Engineer: The target is ribosomal protein S6 from Piroplasmida: MVFYESYLLFSKHITNEDIAALVSHISKLATINHGILLRTQDLGLRYTSHRVQKPRLGLFWYGKYYYVALAANPKVVPGLHKLYNSNEHILRHMTQRMLYRTNLITSPYSHLYQDP

The starting minibinder is: SELMEKYYEEAVKSEDFREIIEFILAENRENPIEALKNVIESQLKYNKDILSEKGIEEFKRKVEEAEESEDEEALIRLAGVLFMAIKSIYEALQ

Predicted structure:
């Protein structure tokens, strides 16, 4: 079992119904892969501090940031990528695993990652 | 019920469930009751298409009772029952 987190950037026009449908699908993917959806969090509307990889149009990324945490078999990752790439409301996404989770007495955030 | 006892016994043997619970409790040491409730209610919400409405309502009632009594162990048992029940339903649908 691996613990994953996804950061999603939604179009500002995404509805709560669209988010609920996506989250329901993520939950099903987690369950099928022997896990569970752990948490979601609306991180709010904001501008990104950096432009897209190719800022040819001078665009600011503006939209709703959203956080998802799940536990599942690593086979879930291709399924999550397909789901995110097929959703017209998702402008960007990133999924990373929580690299270390023993007893979790320390913070579970970036310092859970260990150097190899 | 007899079915819930079966699922609880399965949950106790599940290493996957144990890892999930240990994570939830470690992440939420300041308020484990609220964290367990939120996970359970999210599971009910996002799997409502495979669960009966009557079952969801009864499960929510048990969660509220455990929360009011601050019974962490009861919430862990309910989480385990729900985890195994949902997993079992998805396996049967294949």
């Amino acid at each position: 079992m691996v613990f994953y987190e996804s950061y999603l950037l939604f179009s500002k026009h995404i509805t709560n119904e669209d988010i609920a449908a996506l989250v329901s699908h993520i939950s099903k993917l987690a369950t099928i892969n022997h896990g569970i959806l752990l948490r979601t969090q609306d991180l709010g509307l904001r501008y990104t501090s950096h432009r897209v990889q190719k800022p040819r149009l001078g665009l600011f990324w503006y939209g709703k940031y959203y956080y998802v945490a799940l536990a599942a078999n690593p086979k879930v990752v291709p399924g999550l990528h397909k789901l995110y790439n097929s959703n017209e409301h998702i402008l960007r996404h990133m999924t990373q695993r929580m690299l270390y989770r023993t007893n979790l007495i320390t913070s579970p955030y970036s310092h859970l990652y260990q150097d190899p | 019920s007899e079915l819930m006892e079966k699922y609880y016994e399965e949950a106790v043997k599940s290493e996957d469930f144990r890892e999930i619970i240990e994570f939830i409790l470690a992440e939420n040491r300041e308020n484990p009751i609220e964290a367990l409730k939120n996970v359970i209610e999210s599971q009910l919400k996002y799997n409502k298409d495979i669960l009966s409405e009557k079952g969801i309502e009864e499960f929510k009632r048990k969660v509220e009772e455990a929360e009011e009594s601050e019974d962490e162990e009861a919430l862990i048992r309910l989480a385990g029952v729900l985890f195994m029940a949902i997993k079992s339903i998805y396996e049967a649908l294949q």

How does it sit?

Analyst: Binder helix 2 lays D16, I20, F23 and I24 across target M1, F3, I36, L38 and M98. On helix 3, Q43 meets target I36, Y46 lies around target V23 and S24, and D49 pairs with target K28. Helix 5 sets F83 against target G35 and Y90 against target T31. All structures and outcomes here are predictions, and none is measured.

Engineer: Any binding benefit from I86L?

Analyst: Yes, a predicted benefit. Either side chain on helix 5 only grazes target T31, so the contacts don't explain it. This mutant becomes the template, the best design so far, on which new substitutions are made.

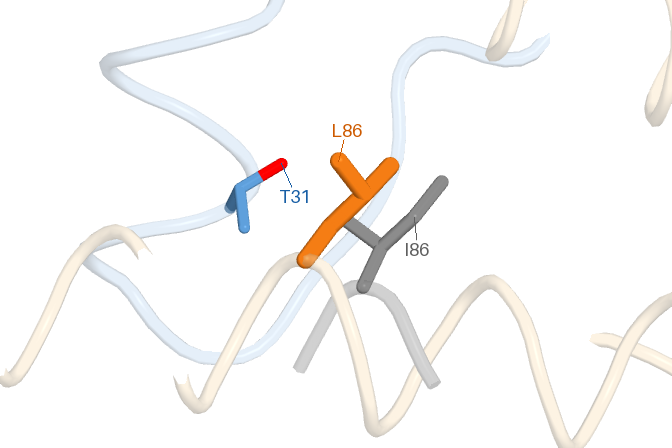
I86L beside target T31, with the old side chain gray, the new one orange and target residues blue. Only one of the repeated predictions is pictured each time, with dashes for its possible hydrogen bonds; the discussion ignores those that don't recur across predictions.

Engineer: Does I20A with S42A weaken or strengthen the grip?

Analyst: It greatly weakens the predicted grip, so the template stays. I20 covers target M1, G35 and I36, while S42 has no lasting contact. The mutant cannot be placed reliably. Lost hydrophobic bulk at position 20 is the likelier cause, though it isn't isolated.

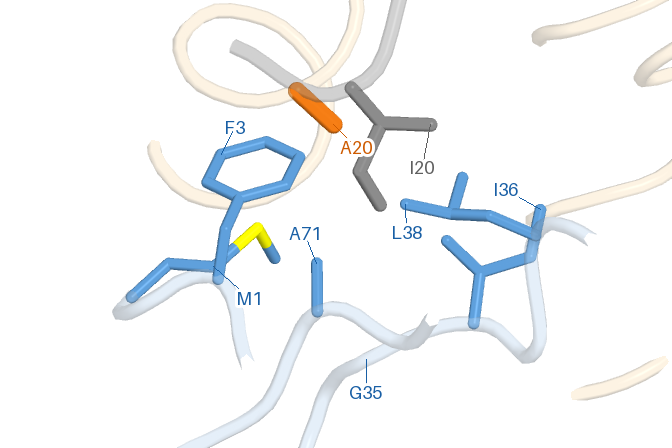
I20A near target M1, G35 and I36.

Engineer: Is binding enhanced by Y46N?

Analyst: No, predicted binding is essentially unaltered, and Y46 stays. Asparagine gives up the ring's packing against target V23 and L37, but keeps the backbone hydrogen bond with target S24 and meets S27 as the binder shifts. The ring appears dispensable.

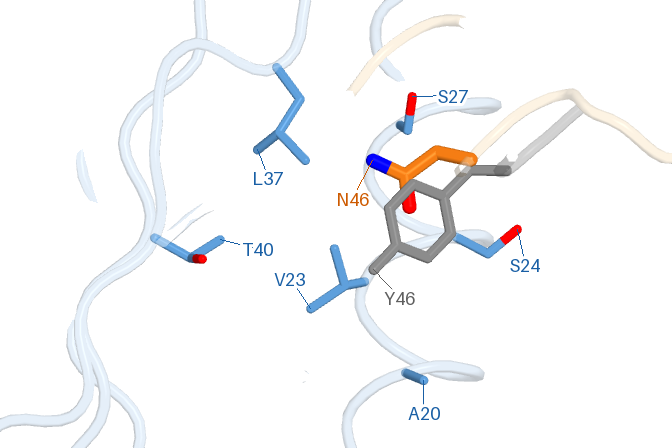
Y46N near target V23, S24, S27 and L37.

Engineer: What is the expected outcome of A26E with F83Y?

Analyst: Likely improved, and both enter the template. Position 26 has no stable contact before or after. Y83 keeps the ring against target H34 and G35 and adds a hydrogen bond to the H34 backbone. That hydroxyl plausibly helps by pairing with an exposed main-chain group.

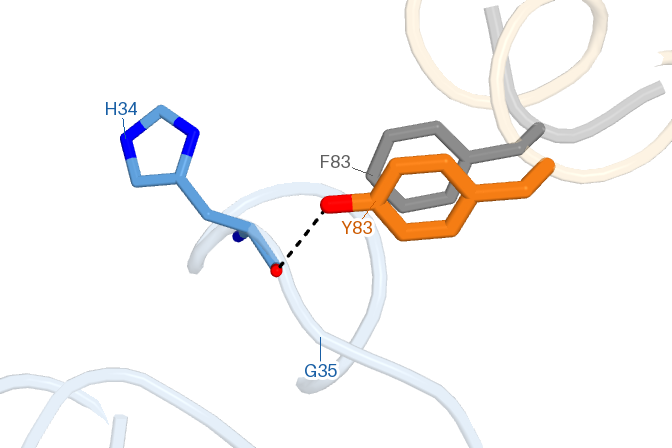
F83Y beside target H34 and G35.

Engineer: Is E41L with Y83F an upgrade?

Analyst: No, it's a large predicted downgrade, and neither is kept. Position 41 stays off the interface. F83 retains only target G35, while binder K87 loses target H34 and binder V39 loses target I36. Removing the hydroxyl may loosen the whole patch, though E41L could contribute.

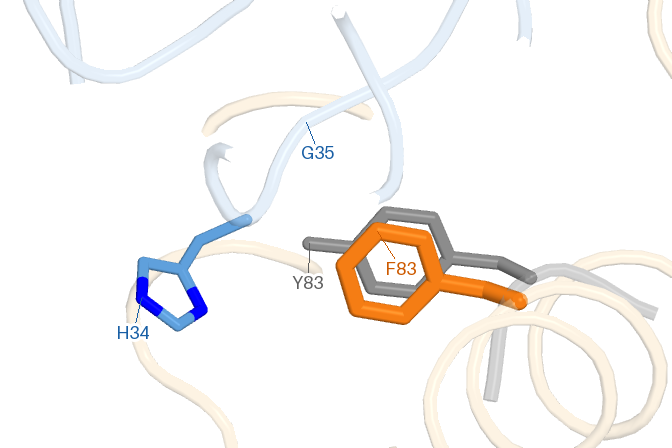
Y83F beside target H34 and G35.

Engineer: Is complex formation favoured by E22F, Q43F and Y46L together?

Analyst: Strongly disfavoured in the prediction, so the template holds. F22 gains packing along the target's tail, including L104 and Y109. But F43 loses glutamine's hydrogen bond to target S27, and L46 loses the backbone bond with target S24. Extra hydrophobic contact may not repay those polar losses.

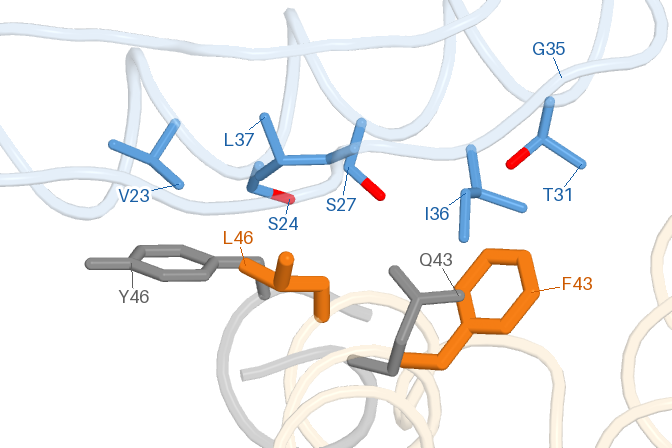
Y46L and Q43F near target S24, S27 and I36.

Engineer: Any benefit from F23Y with N47S?

Analyst: None. The pair is a predicted liability and is dropped. Y23 leaves target L38 and M98 for R101 and a bond to the T102 backbone. On helix 3, the shorter S47 loses asparagine's hydrogen bond to target S27. Either change could be responsible.

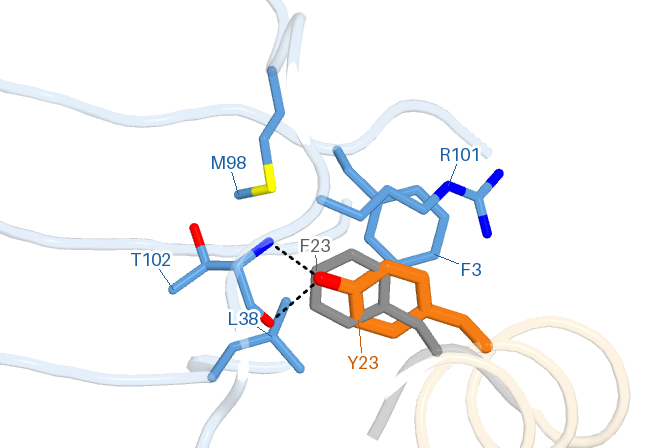
F23Y among target F3, L38, M98, R101 and T102.

Engineer: Do I20T, K87L and Y90H tighten or loosen the hold?

Analyst: They loosen the modelled hold, and the template stands. T20 keeps target I36 and gains A71, but loses M1 and G35. L87 touches target H34 without lysine's hydrogen bond. H90 keeps tyrosine's partners, target K28, T31 and I32, so suspicion falls on the other two substitutions.

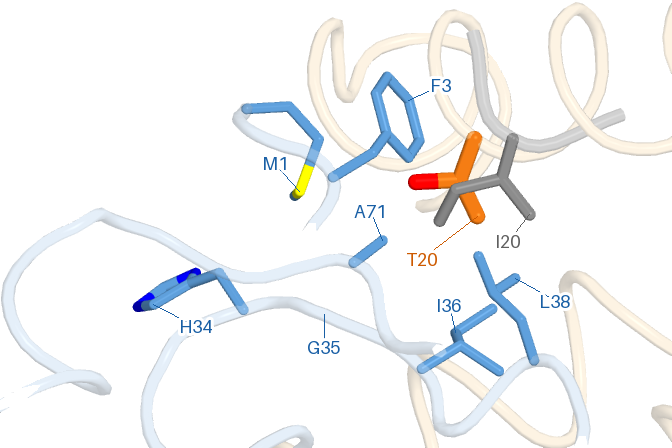
I20T near target M1, G35, I36 and A71.

Engineer: Is binding enhanced by E26K, Y83F and K87M?

Analyst: No, predicted binding is diminished, and none is retained. Position 26 still has no steady partner. F83 and M87 both rest against target H34, but neither hydrogen-bonds to it as Y83 and K87 do. Packing alone seems insufficient there.

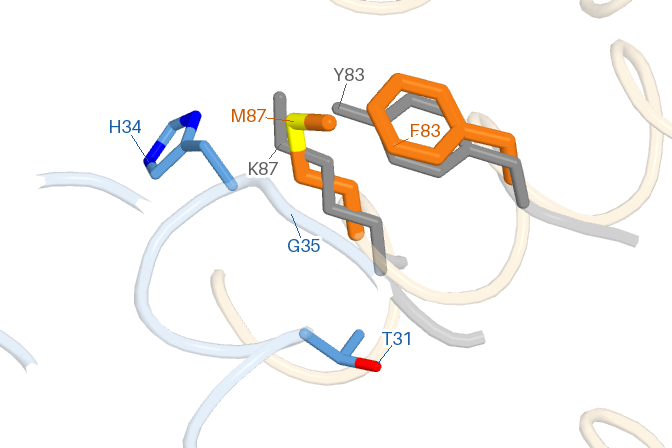
Y83F and K87M near target T31, H34 and G35.

Engineer: Report the expected outcome of F23I, E26H and V39G.

Analyst: Likely comparable to the template, which stays. I23 keeps target F3 but loses L38 and M98, G39 gives up target I36, and H26 makes no stable contact. The binder shifts, losing hydrogen bonds to target S24 and S27, while its D16 gains one to target H34, perhaps compensating.

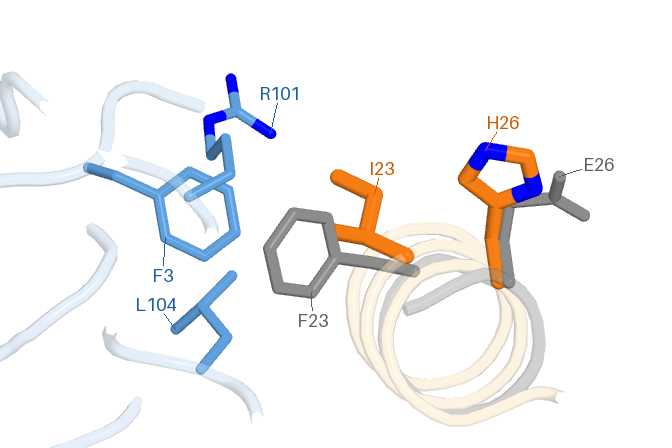
F23I and E26H near target F3, R101 and L104, with the old binder laid onto the new pose.

Engineer: Is Y83S an upgrade?

Analyst: No, it's a steep predicted downgrade, so Y83 stays. Serine loses the packing and the bond to the target H34 backbone, only brushing target T31 and G35 as the binder moves. This single substitution shows the position matters. Serine has a hydroxyl, but probably lacks the reach.

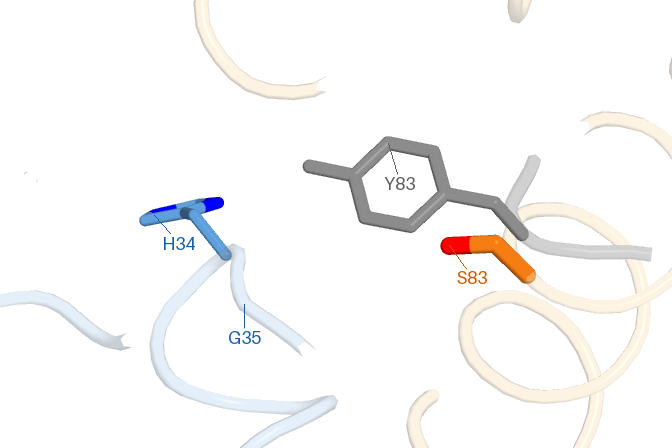
Y83S beside target H34 and G35.

Engineer: Does E26P with K87F favour or disfavour the complex?

Analyst: The computed complex is heavily disfavoured, and both are dropped. F87 lies against target T31 and H34 without lysine's hydrogen bond. P26 has no steady contact, but proline may distort helix 2, where binder F23 trades target L38 for L104.

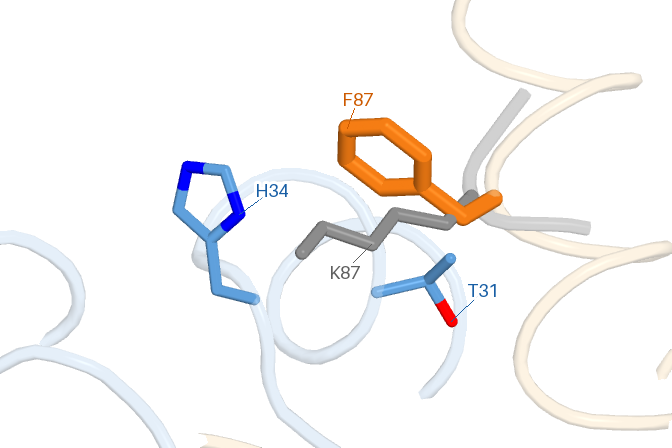
K87F beside target T31 and H34.

Engineer: Any binding benefit from R18L?

Analyst: No predicted benefit, no harm, and R18 stays. Neither side chain engages the target steadily. Nearby, binder E19 picks up target M1 and F3, and binder I20 reaches target A71, with no evident payoff.

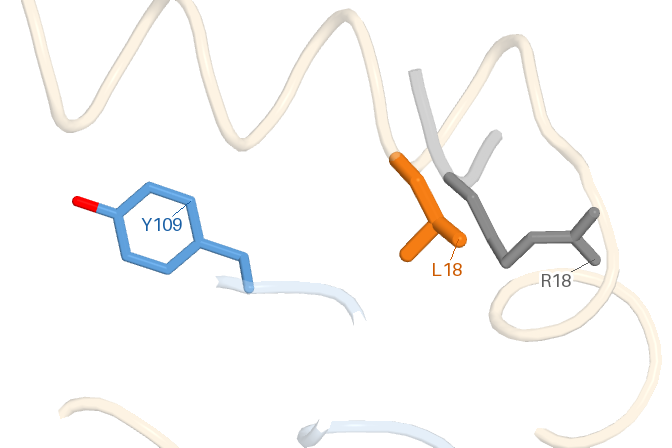
R18L with target Y109.

Engineer: Do D16N, E22R and Q43N weaken or strengthen the grip?

Analyst: They strengthen the predicted grip, and all join the template. N16 still rests on target M1, and R22 only skims target Y100 and T102. N43 keeps target I36 and swaps a hydrogen bond to S27 for one to the L37 backbone. The shorter amide may suit that strand, though its effect isn't isolated.

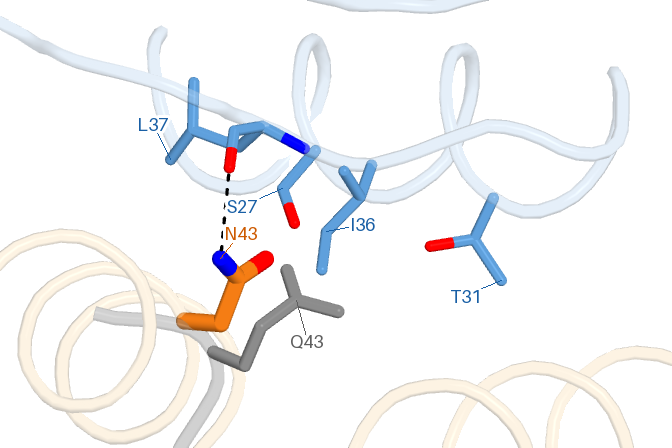
Q43N near target S27, I36 and L37.

Engineer: Is binding enhanced by N43M, Y83F and Y90R?

Analyst: No, modelled binding is diminished, leaving the template unchanged. M43 and F83 keep their packing but lose the bonds to the target backbone at L37 and H34. R90 still meets target K28 and T31. The shifted binder forms other hydrogen bonds, apparently without making up the loss.

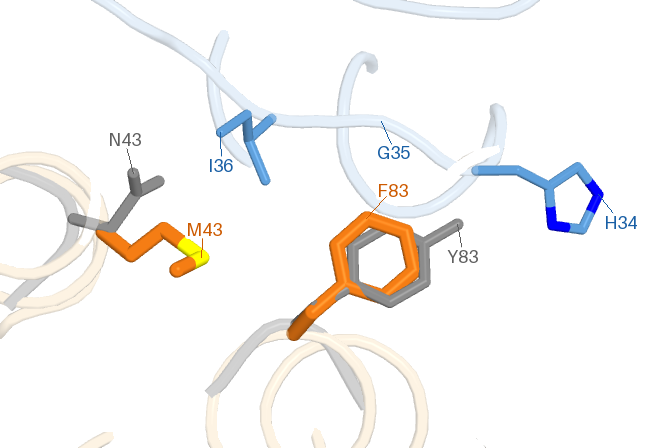
Y83F and N43M near target H34, G35 and I36, with the old binder laid onto the new pose.

Engineer: What outcome is expected from E34K?

Analyst: Likely comparable, and it isn't adopted. This helix 3 position has no lasting target contact with either charge, which probably explains the indifference.

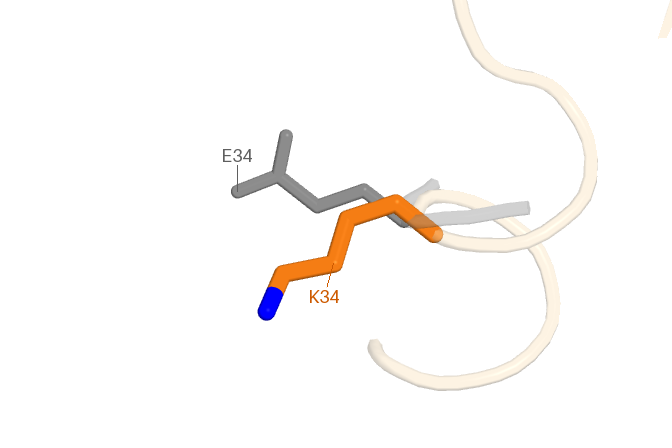
E34K, with no target residue close enough to draw.

Engineer: Are E19Q, I20V and E26M an upgrade?

Analyst: No, a predicted sideways move, so the template stays. Q19 only grazes target M1 and F3, and M26 loses the hydrogen bond E26 now makes to target T102. V20 gives up target G35 and A71 but holds M1 and I36, so a smaller branched hydrophobe may suffice.

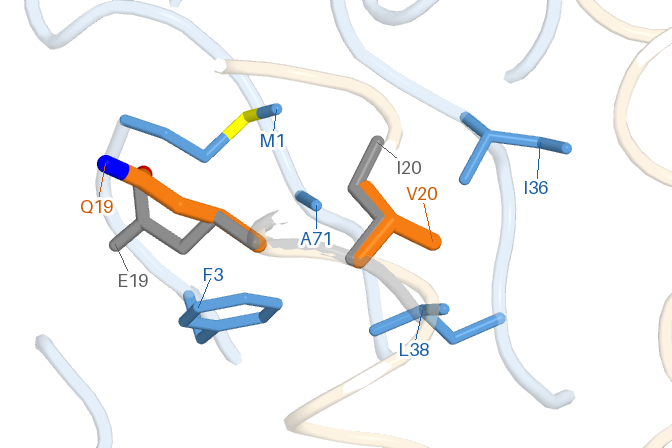
I20V and E19Q near target M1, F3 and I36, with the old binder laid onto the new pose.

Engineer: Is complex formation favoured or disfavoured by F23W with Y83N?

Analyst: Neither, by prediction, and the template is kept. W23 retains target F3, L38 and M98, though not Y100. In a shifted pose, N83 touches target I36 and bonds to the backbone of G35 instead of H34. That bond may stand in for tyrosine's, or tryptophan may offset a loss.

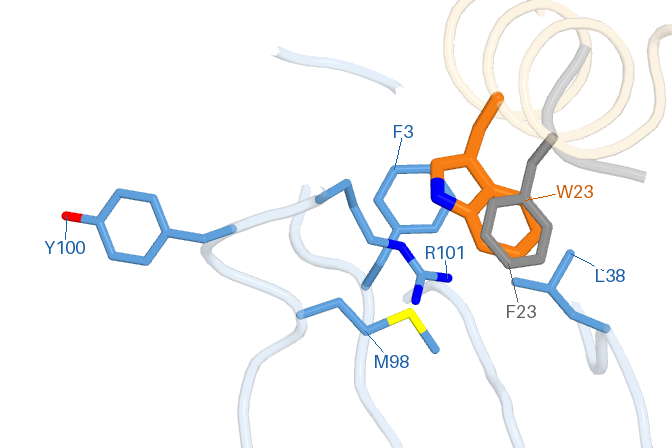
F23W among target F3, L38, M98 and Y100.

Engineer: Which design is best overall?

Analyst: The one carrying D16N, E22R, A26E, Q43N, F83Y and I86L. It is predicted to bind far better than the start, with a confidently modelled interface: SELMEKYYEEAVKSENFREIIRFILEENRENPIEALKNVIESNLKYNKDILSEKGIEEFKRKVEEAEESEDEEALIRLAGVLYMALKSIYEALQ

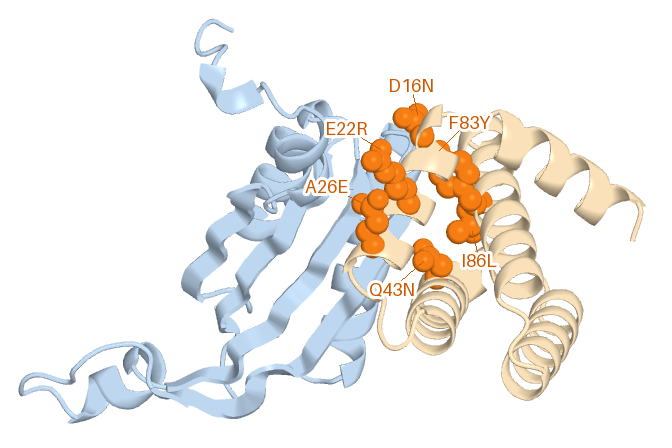
The final complex, target pale blue and binder pale orange, with side chains that differ from the start as orange spheres.

Engineer: What does this target want from a binder?

Analyst: The predictions favour hydrophobic cover flanked by hydrogen bonds, especially to the target backbone. On helix 2, that means isoleucine or valine at 20, over target M1 and I36, and a large hydrophobe at 23, against target F3. On helix 3, they favour asparagines at 43 and 47, bonding to target L37 and S27. On helix 5, they favour tyrosine at 83 and lysine at 87, both bonding to target H34, and leucine at 86 for unclear reasons.

The clearest thing to avoid is serine at 83. Mutants with combined substitutions also argue against phenylalanine there, alanine or threonine at 20, nonpolar residues at 43 or 87, and proline at 26.